Biochemist: The target is the protein component of bacterial ribonuclease P.

Target sequence: MKPCSFTKKERLLKKQDFIEAVSKGRRFRTKNFTIFIKQNDRGIKRLGLSVSRKVGTAVKRNRIKRLIREFFRQNKEMFPASSDISISVRYGYSPAGLSEPARELAEFLTRLKSITNGG

Starting minibinder sequence: MEEAIDRIARRLREPGYTRAAVRAGLRIAEDLLRNVDEGDEDALQDIFSFLVYVLNIYEDKFGEELQ

The two are predicted to dock like this:
Amino acid sequence: MKPCSFTKKERLLKKQDFIEAVSKGRRFRTKNFTIFIKQNDRGIKRLGLSVSRKVGTAVKRNRIKRLIREFFRQNKEMFPASSDISISVRYGYSPAGLSEPARELAEFLTRLKSITNGG
Amino acid sequence: MEEAIDRIARRLREPGYTRAAVRAGLRIAEDLLRNVDEGDEDALQDIFSFLVYVLNIYEDKFGEELQ
Repeated sequence: MKPCSFTKKERLLKKQDFIEAVSKGRRFRTKNFTIFIKQNDRGIKRLGLSVSRKVGTAVKRNRIKRLIREFFRQNKEMFPASSDISISVRYGYSPAGLSEPARELAEFLTRLKSITNGG
Repeated sequence: MEEAIDRIARRLREPGYTRAAVRAGLRIAEDLLRNVDEGDEDALQDIFSFLVYVLNIYEDKFGEELQ
């Protein structure tokens, strides 16, 4: 069984890519996240994360990032094809609400498919 | 930079902020992004989070007019 991976090409690392996702992408909000989704021409899905130091300690922020990245690796099929996905943890929100990032994201992506299909 | 973001974010939580104050916050976020060292990942994430925060405030208060 091949492990699910999260390669460098799948990361939104450059500020220009983030700016384009925010300015040209579709914006969605969940309880703990603001999510921007922009179609790209790369044939792959790319993930960018923004976790402000206001969310908590460096340890807590890194844990949140790892949980979201793990969810992305395990559930790539749930994300829209050929898309840049930027996920920002809501600024100033209590970290206690971030105990289940995978559940919240899964529910969002299910809703997103309903919206894009039903139009 | 971190101090400036914190100061502006606090002001935007206060009652009575205006559309002009929110637009000033967006302009400040843009200026910070233009000047930040791209290798400074922590600063980039703080600025991105601040930008998203300001955008969410704008939509919550003026979203019907921003379209």

Structural biologist: All the structures and binding changes here are computed predictions, not laboratory measurements.

Biochemist: What does the binder mutation E38D do?

Structural biologist: Glu38, in a binder loop, rests against the target's Lys15. The variant ranks level with the starting design, which remains the parent, meaning the best design so far. Asp38 lies against target Lys14 and hydrogen-bonds to the Lys15 backbone, so either acid seems to fit.

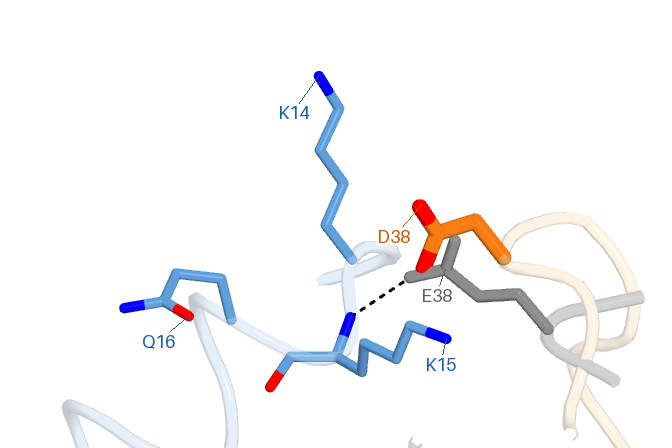
E38D is shown near target Lys14, Lys15 and Gln16, with the old side chain gray, the new one orange and target residues blue. The close-ups each come from a single predicted structure, whose polar contacts are dashed; some don't hold up in repeat predictions, and the text doesn't count them.

Biochemist: How about R34Q, Q45T and F50Y together?

Structural biologist: Binder Arg34, in helix 2, grazes target Lys15. In helix 3, Gln45 sits against target Ser50 and hydrogen-bonds to Lys65 and the Val51 backbone, while binder Phe50 has no steady partner. The rank hardly moves. Thr45 loses both hydrogen bonds, but Gln34's backbone bonds to target Lys15 and Tyr50 brushes target Tyr91, so gains may offset losses.

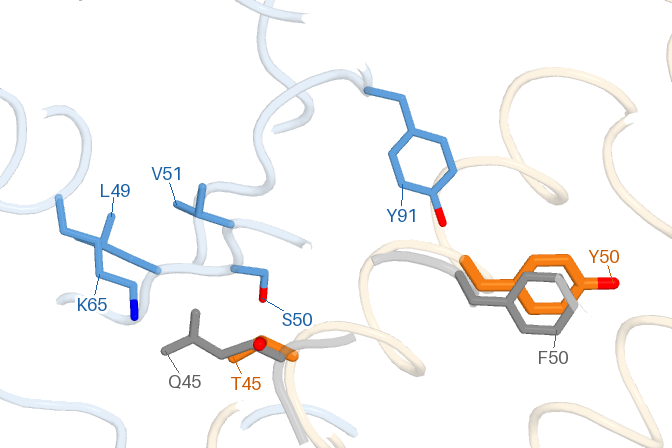
Q45T and F50Y appear with target Leu49, Ser50, Val51, Lys65 and Tyr91.

Biochemist: And E2Q, in helix 1?

Structural biologist: Glu2 leans on the target's Arg53 and forms a salt bridge with it. This trial ranks about the same as the parent. Neutral Gln2 makes no lasting target contact, which suggests that the bridge contributes little.

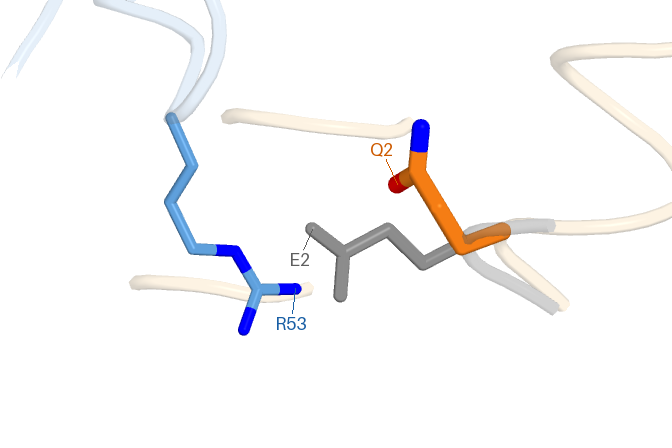
E2Q is drawn beside target Arg53.

Biochemist: What happens with L44W?

Structural biologist: Leu44, in helix 3, contacts target Lys15. The ranking is essentially unchanged. The larger tryptophan also reaches the target's Lys14 and Phe18, but covering more surface here apparently adds no predicted affinity.

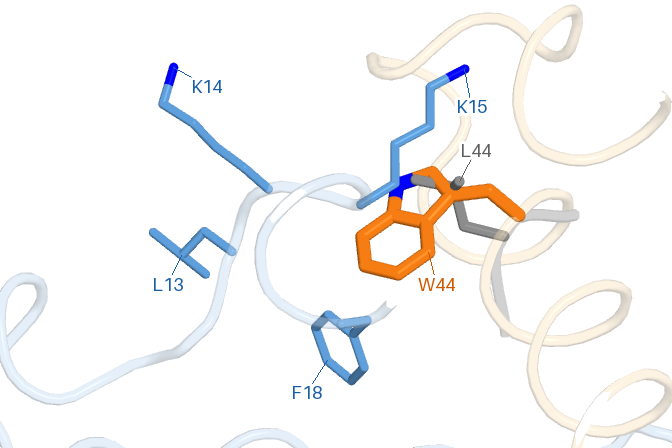
L44W is shown with target Leu13, Lys14, Lys15 and Phe18.

Biochemist: What about combining D6Q, V36W and N56Q?

Structural biologist: Asp6, in helix 1, forms salt bridges with target Arg53 and Lys54. The backbone of loop residue Val36 bonds to target Lys15, and Asn56, in helix 3, hydrogen-bonds to target Arg27 and Thr34. The combination ranks lower. Its placement on the target is too uncertain to describe contacts. Lost charge or added bulk could be responsible, but no mutation can be singled out.

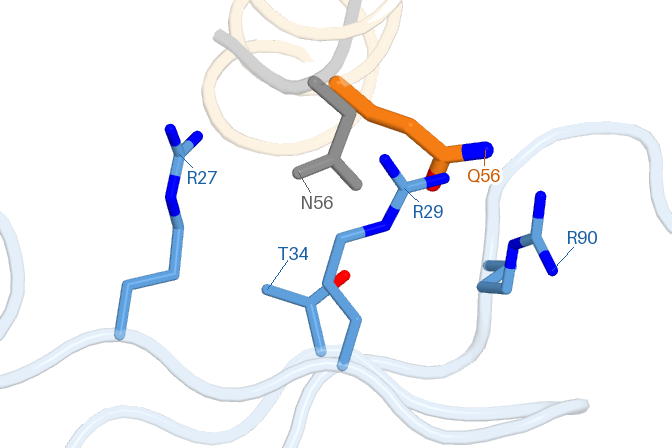
N56Q is overlaid on the parent's pose, near target Arg27, Arg29, Thr34 and Arg90.

Biochemist: How does R34Q fare alone?

Structural biologist: Arg34 only skims target Lys15, and the variant ranks alongside the parent. Gln34 touches that lysine just as lightly, so the arginine seems dispensable. A salt bridge also appears between binder Asp42 and target Arg61, with no evident benefit.

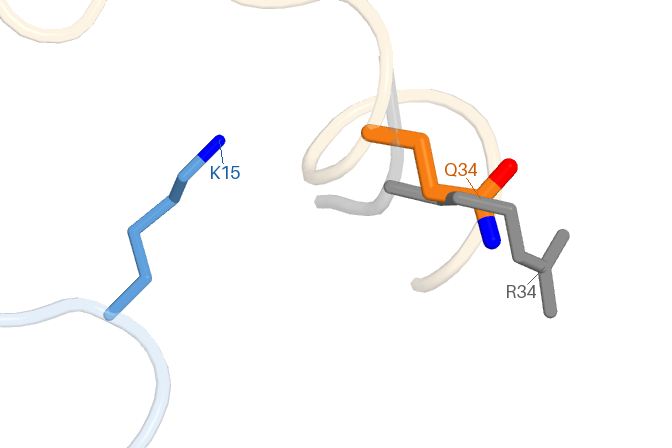
R34Q appears next to target Lys15.

Biochemist: And R11K?

Structural biologist: Arg11, in helix 1, has no stable contact with the target. The rank holds steady. Lys11 has none either, and exchanging positive side chains away from the interface probably changes little.

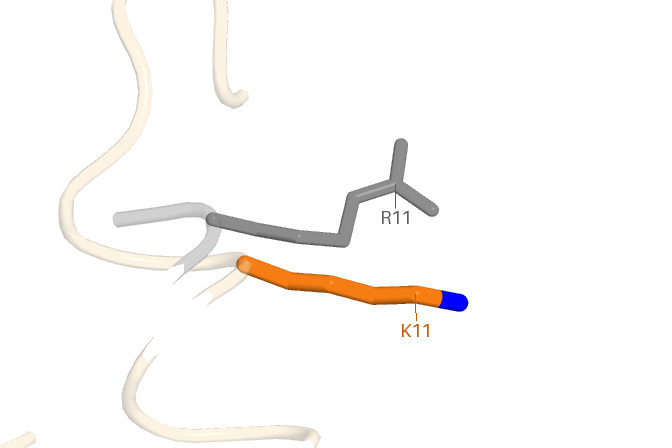
R11K is shown with no target residue close enough to draw.

Biochemist: What does F48E do?

Structural biologist: Phe48, in helix 3, lies against target Lys15 and Phe18. This variant ranks higher and becomes the parent. Glu48 still meets Phe18 and adds a hydrogen bond to target Ser50, while binder Leu33 settles against target Lys15 and Phe18. Binder Glu59 loses its salt bridge to target Arg27. The site plausibly suits a side chain whose carbon stem meets the ring while its polar tip reaches the serine.

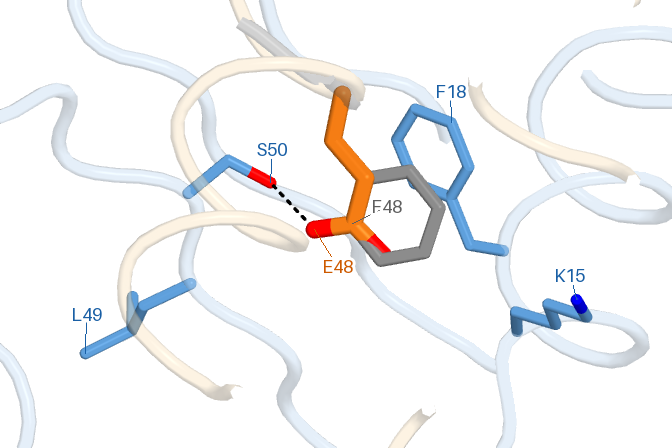
F48E is drawn among target Lys15, Phe18, Leu49 and Ser50.

Biochemist: What about Y17A?

Structural biologist: Tyr17 sits in a binder loop with no steady target contact. The design ranks far higher, and Ala17 is carried forward. Alanine has no target partner either. Elsewhere, binder Glu59 forms salt bridges with target Arg27 and Arg29, and binder Leu55's backbone bonds to Arg27, though binder Leu51 leaves target Phe18. The mutation may alter how the helices settle, but local contacts don't explain so large a gain.

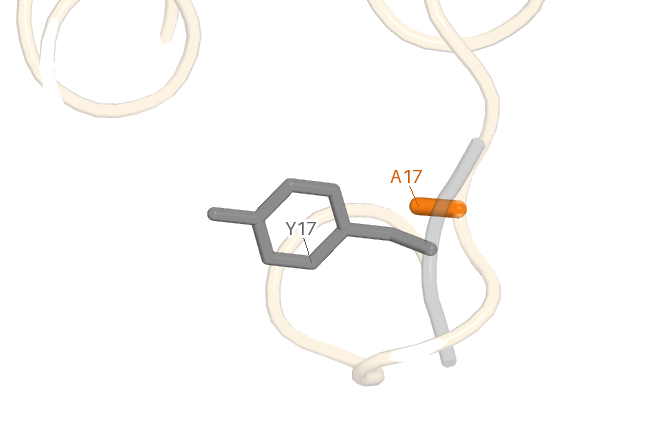
Y17A is shown with no target residue within drawing range.

Biochemist: How does L55W compare?

Structural biologist: Leu55, in helix 3, makes that backbone hydrogen bond to target Arg27. With tryptophan, the design ranks far lower. Trp55 presses on target Val22 and Ser23, and the backbone bond disappears. So do the links from binder Gln45 to target Lys65 and from binder Asn56 and Glu59 to target Arg29. The bulky ring may be pushing the helix out of position.

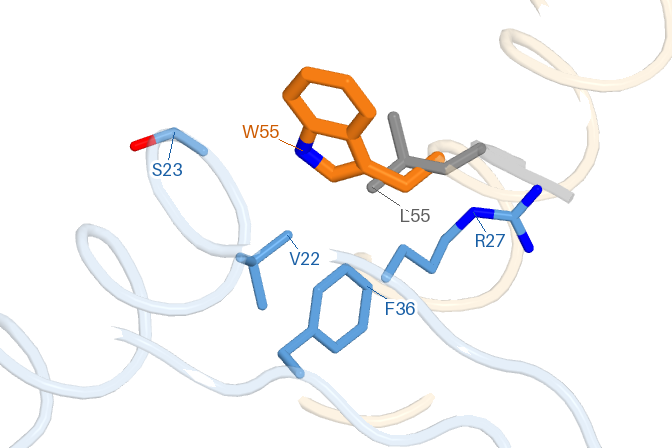
L55W appears with target Val22, Ser23, Arg27 and Phe36.

Biochemist: And Y53E?

Structural biologist: The binder's Tyr53, in helix 3, rests on the target's Tyr91. There is no real change in rank. Glu53 only grazes Tyr91, suggesting that an aromatic partner is optional.

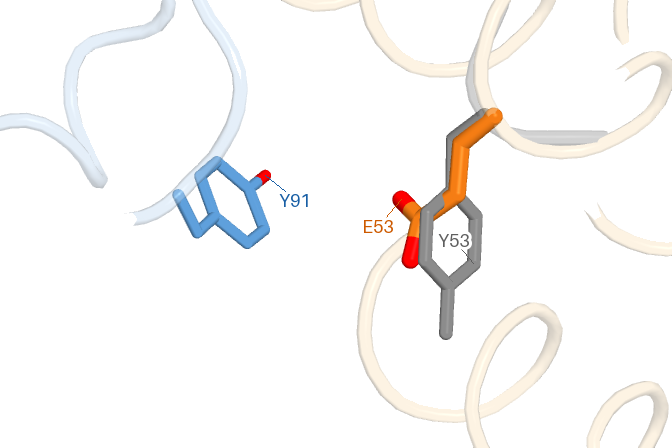
Y53E is drawn beside target Tyr91.

Biochemist: What happens with E2L?

Structural biologist: In this parent, Glu2 just brushes target Arg53. The two designs rank about equally. Leu2 lies against target Lys54, perhaps along its carbon chain, but that alone seems to add little.

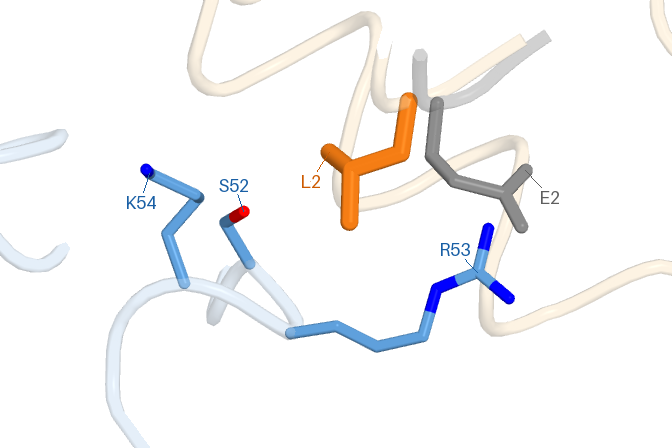
E2L is shown near target Ser52, Arg53 and Lys54.

Biochemist: How about A9L, E48K and D60E?

Structural biologist: Ala9, in helix 1, touches target Tyr91. Glu48 meets target Phe18 and bonds to Ser50, and Asp60, in binder helix 3, pairs with target Arg29. The trial ranks lower than the parent. Leu9 loses its contact, while Glu60 keeps the salt bridge. Lys48 touches Phe18 and Ser50 but hydrogen-bonds to the target's Leu49 backbone instead. A positive charge may suit this basic surface poorly, although the mutations' effects can't be separated.

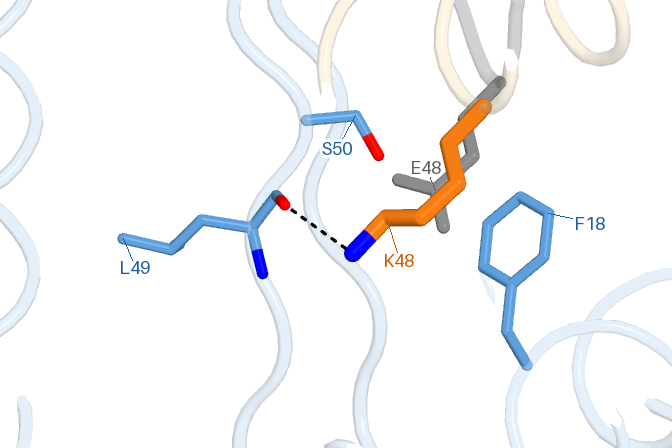
E48K appears with target Phe18, Leu49 and Ser50.

Biochemist: What do P15K, Q45S and N56D do together?

Structural biologist: Binder loop residue Pro15 has no steady partner. Gln45 engages target Ser50, Val51 and Lys65, and Asn56 bonds to target Arg27 and Thr34 while touching Arg29. This variant ranks far lower. The new lysine finds no partner, and short Ser45 makes only glancing contacts. Asp56 keeps the Thr34 bond and forms a salt bridge with Arg27, but binder Glu59 loses its bridge to Arg29. Thr45 gives up the same hydrogen bonds as Ser45 without an overall penalty in its trial, so their loss is unlikely to be the whole explanation.

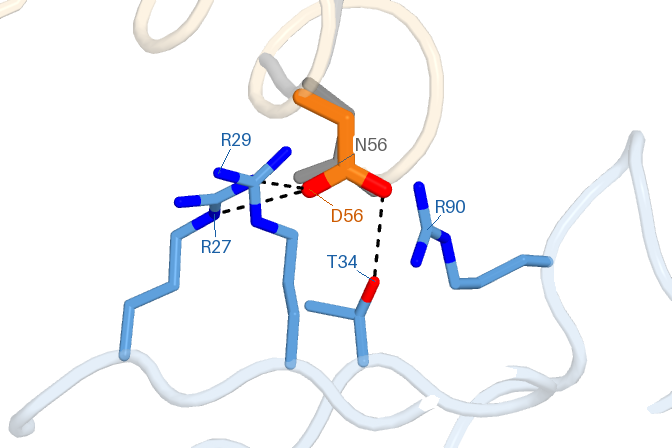
N56D is drawn among target Arg27, Arg29, Thr34 and Arg90.

Biochemist: And R34E?

Structural biologist: Here Arg34 hydrogen-bonds through its backbone to target Lys15. Reversing the charge ranks lower. Glu34 retains that bond, so the contacts don't explain the drop. Since glutamine is tolerated in an earlier parent, the negative charge may be the trouble, perhaps repelling the binder's own nearby acids.

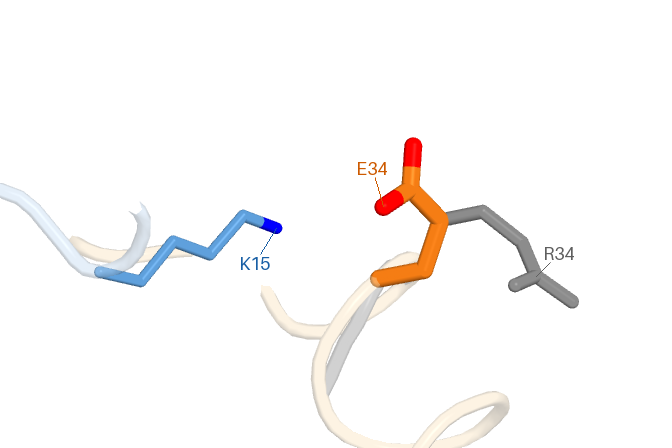
R34E is shown beside target Lys15.

Biochemist: What about E2L, L26A and Y53E?

Structural biologist: Glu2 skims target Arg53, Leu26 in helix 2 has no steady target contact, and Tyr53 rests on target Tyr91. The combination ranks higher and becomes the parent. Leu2 meets target Lys54, Glu53 stays against Tyr91, and Ala26 has no partner. E2L and Y53E are each neutral alone, which points to an indirect effect of L26A or to the mutations acting jointly.

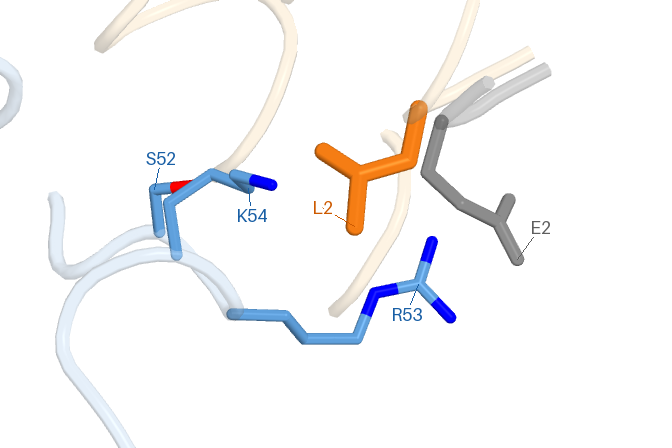
E2L appears with target Ser52, Arg53 and Lys54.

Biochemist: What does E48Q do?

Structural biologist: Glu48 lies against target Phe18 and hydrogen-bonds to Ser50. The amide ranks on a par with the acid, so Glu48 stays. Gln48 preserves both contacts, implying that shape and hydrogen bonding matter more here than negative charge.

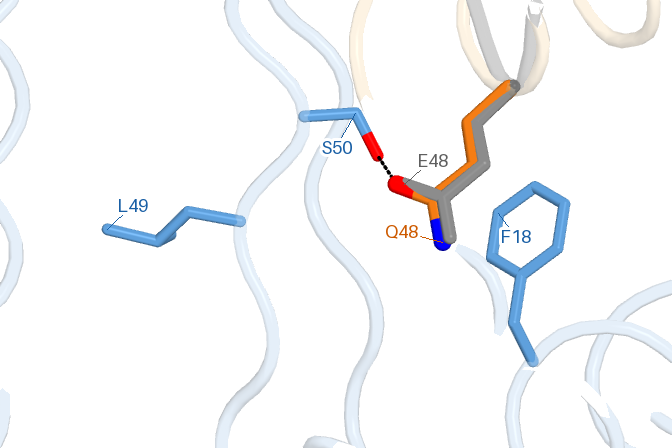
E48Q is drawn with target Phe18, Leu49 and Ser50.

Biochemist: How do Q45Y, D46Y and E53F fare?

Structural biologist: All lie in helix 3. Gln45 bonds to target Lys65 and the Val51 backbone. Asp46 bonds to target Ser52 and the Arg53 backbone and forms a salt bridge with that arginine, while Glu53 touches target Tyr91. The design ranks far lower, and no reliable binding arrangement emerges. Large rings may crowd the polar patch around the first two positions, but the cause isn't isolated.

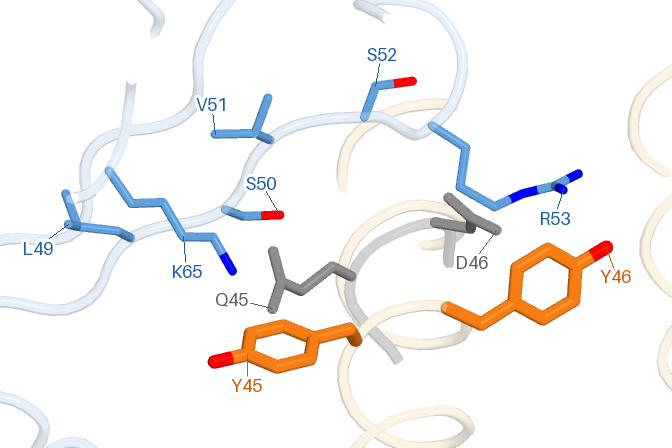
Q45Y and D46Y are shown with target Leu49 through Arg53 and Lys65.

Biochemist: And E53N?

Structural biologist: Glu53 sits against target Tyr91. The variant ranks much the same, and the parent is kept. Asn53 scarcely reaches the ring, again suggesting that this contact matters little.

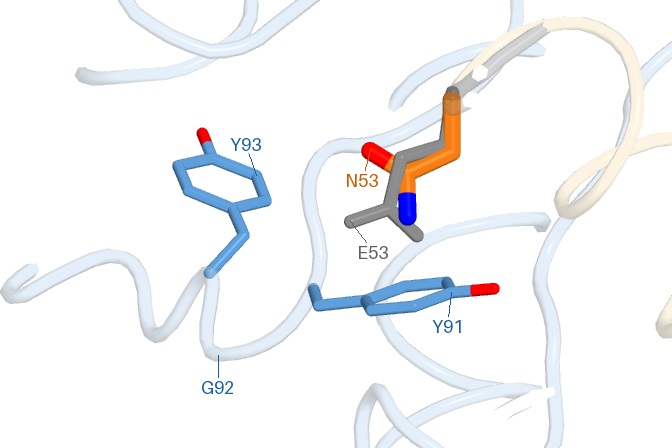
E53N appears near target Tyr91, Gly92 and Tyr93.

Biochemist: Which design ranks highest overall?

Structural biologist: The one carrying E2L, Y17A, L26A, F48E and Y53E. It ranks far higher than the start, and its interface is predicted with confidence.

Its sequence is: MLEAIDRIARRLREPGATRAAVRAGARIAEDLLRNVDEGDEDALQDIESFLVEVLNIYEDKFGEELQ

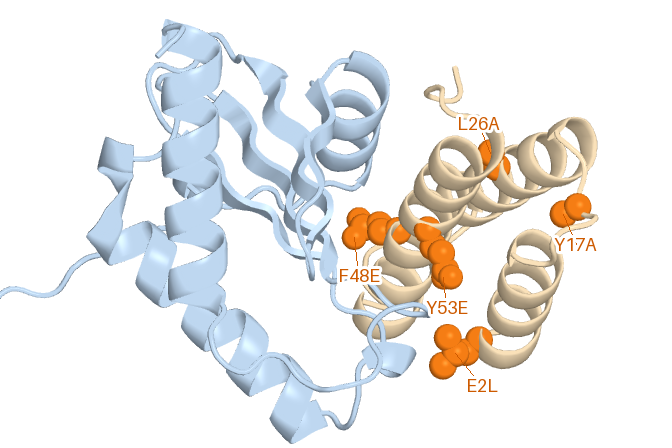
The whole final complex shows the target in pale blue and the binder in pale orange, with side chains that differ from the start as orange spheres.

Biochemist: So what does this target want from a binder?

Structural biologist: The predictions favor an acidic helix 3 with a compact hydrophobic center, where binder Val52 nestles against target Phe18, Thr34, Phe36 and Ser88. At one end, binder Asp42 and Asp46 pair with target Arg61 and Arg53. At the other, binder Glu59 pairs with target Arg27 and shares Arg29 with binder Asp60. Between them, the amides of binder Gln45 and Asn56 supply hydrogen bonds. Alongside, binder Asp6 pairs with target Lys54, binder Leu33 covers target Phe18 and Ile19, and the adjoining binder backbone holds target Lys15. Most of these roles are inferred from modelled contacts rather than single mutations.

Binder position 48 favors glutamate or glutamine, which can both touch target Phe18 and bond to Ser50. Positions 2 and 53 are permissive. Away from the interface, alanine is strongly favored over tyrosine at 17 and may help at 26. The predictions disfavor tryptophan at 55 and glutamate at 34, so acids are not welcome everywhere. They also disfavor combinations that put lysine at 48, replace Asn56, or place aromatic rings at 45 and 46.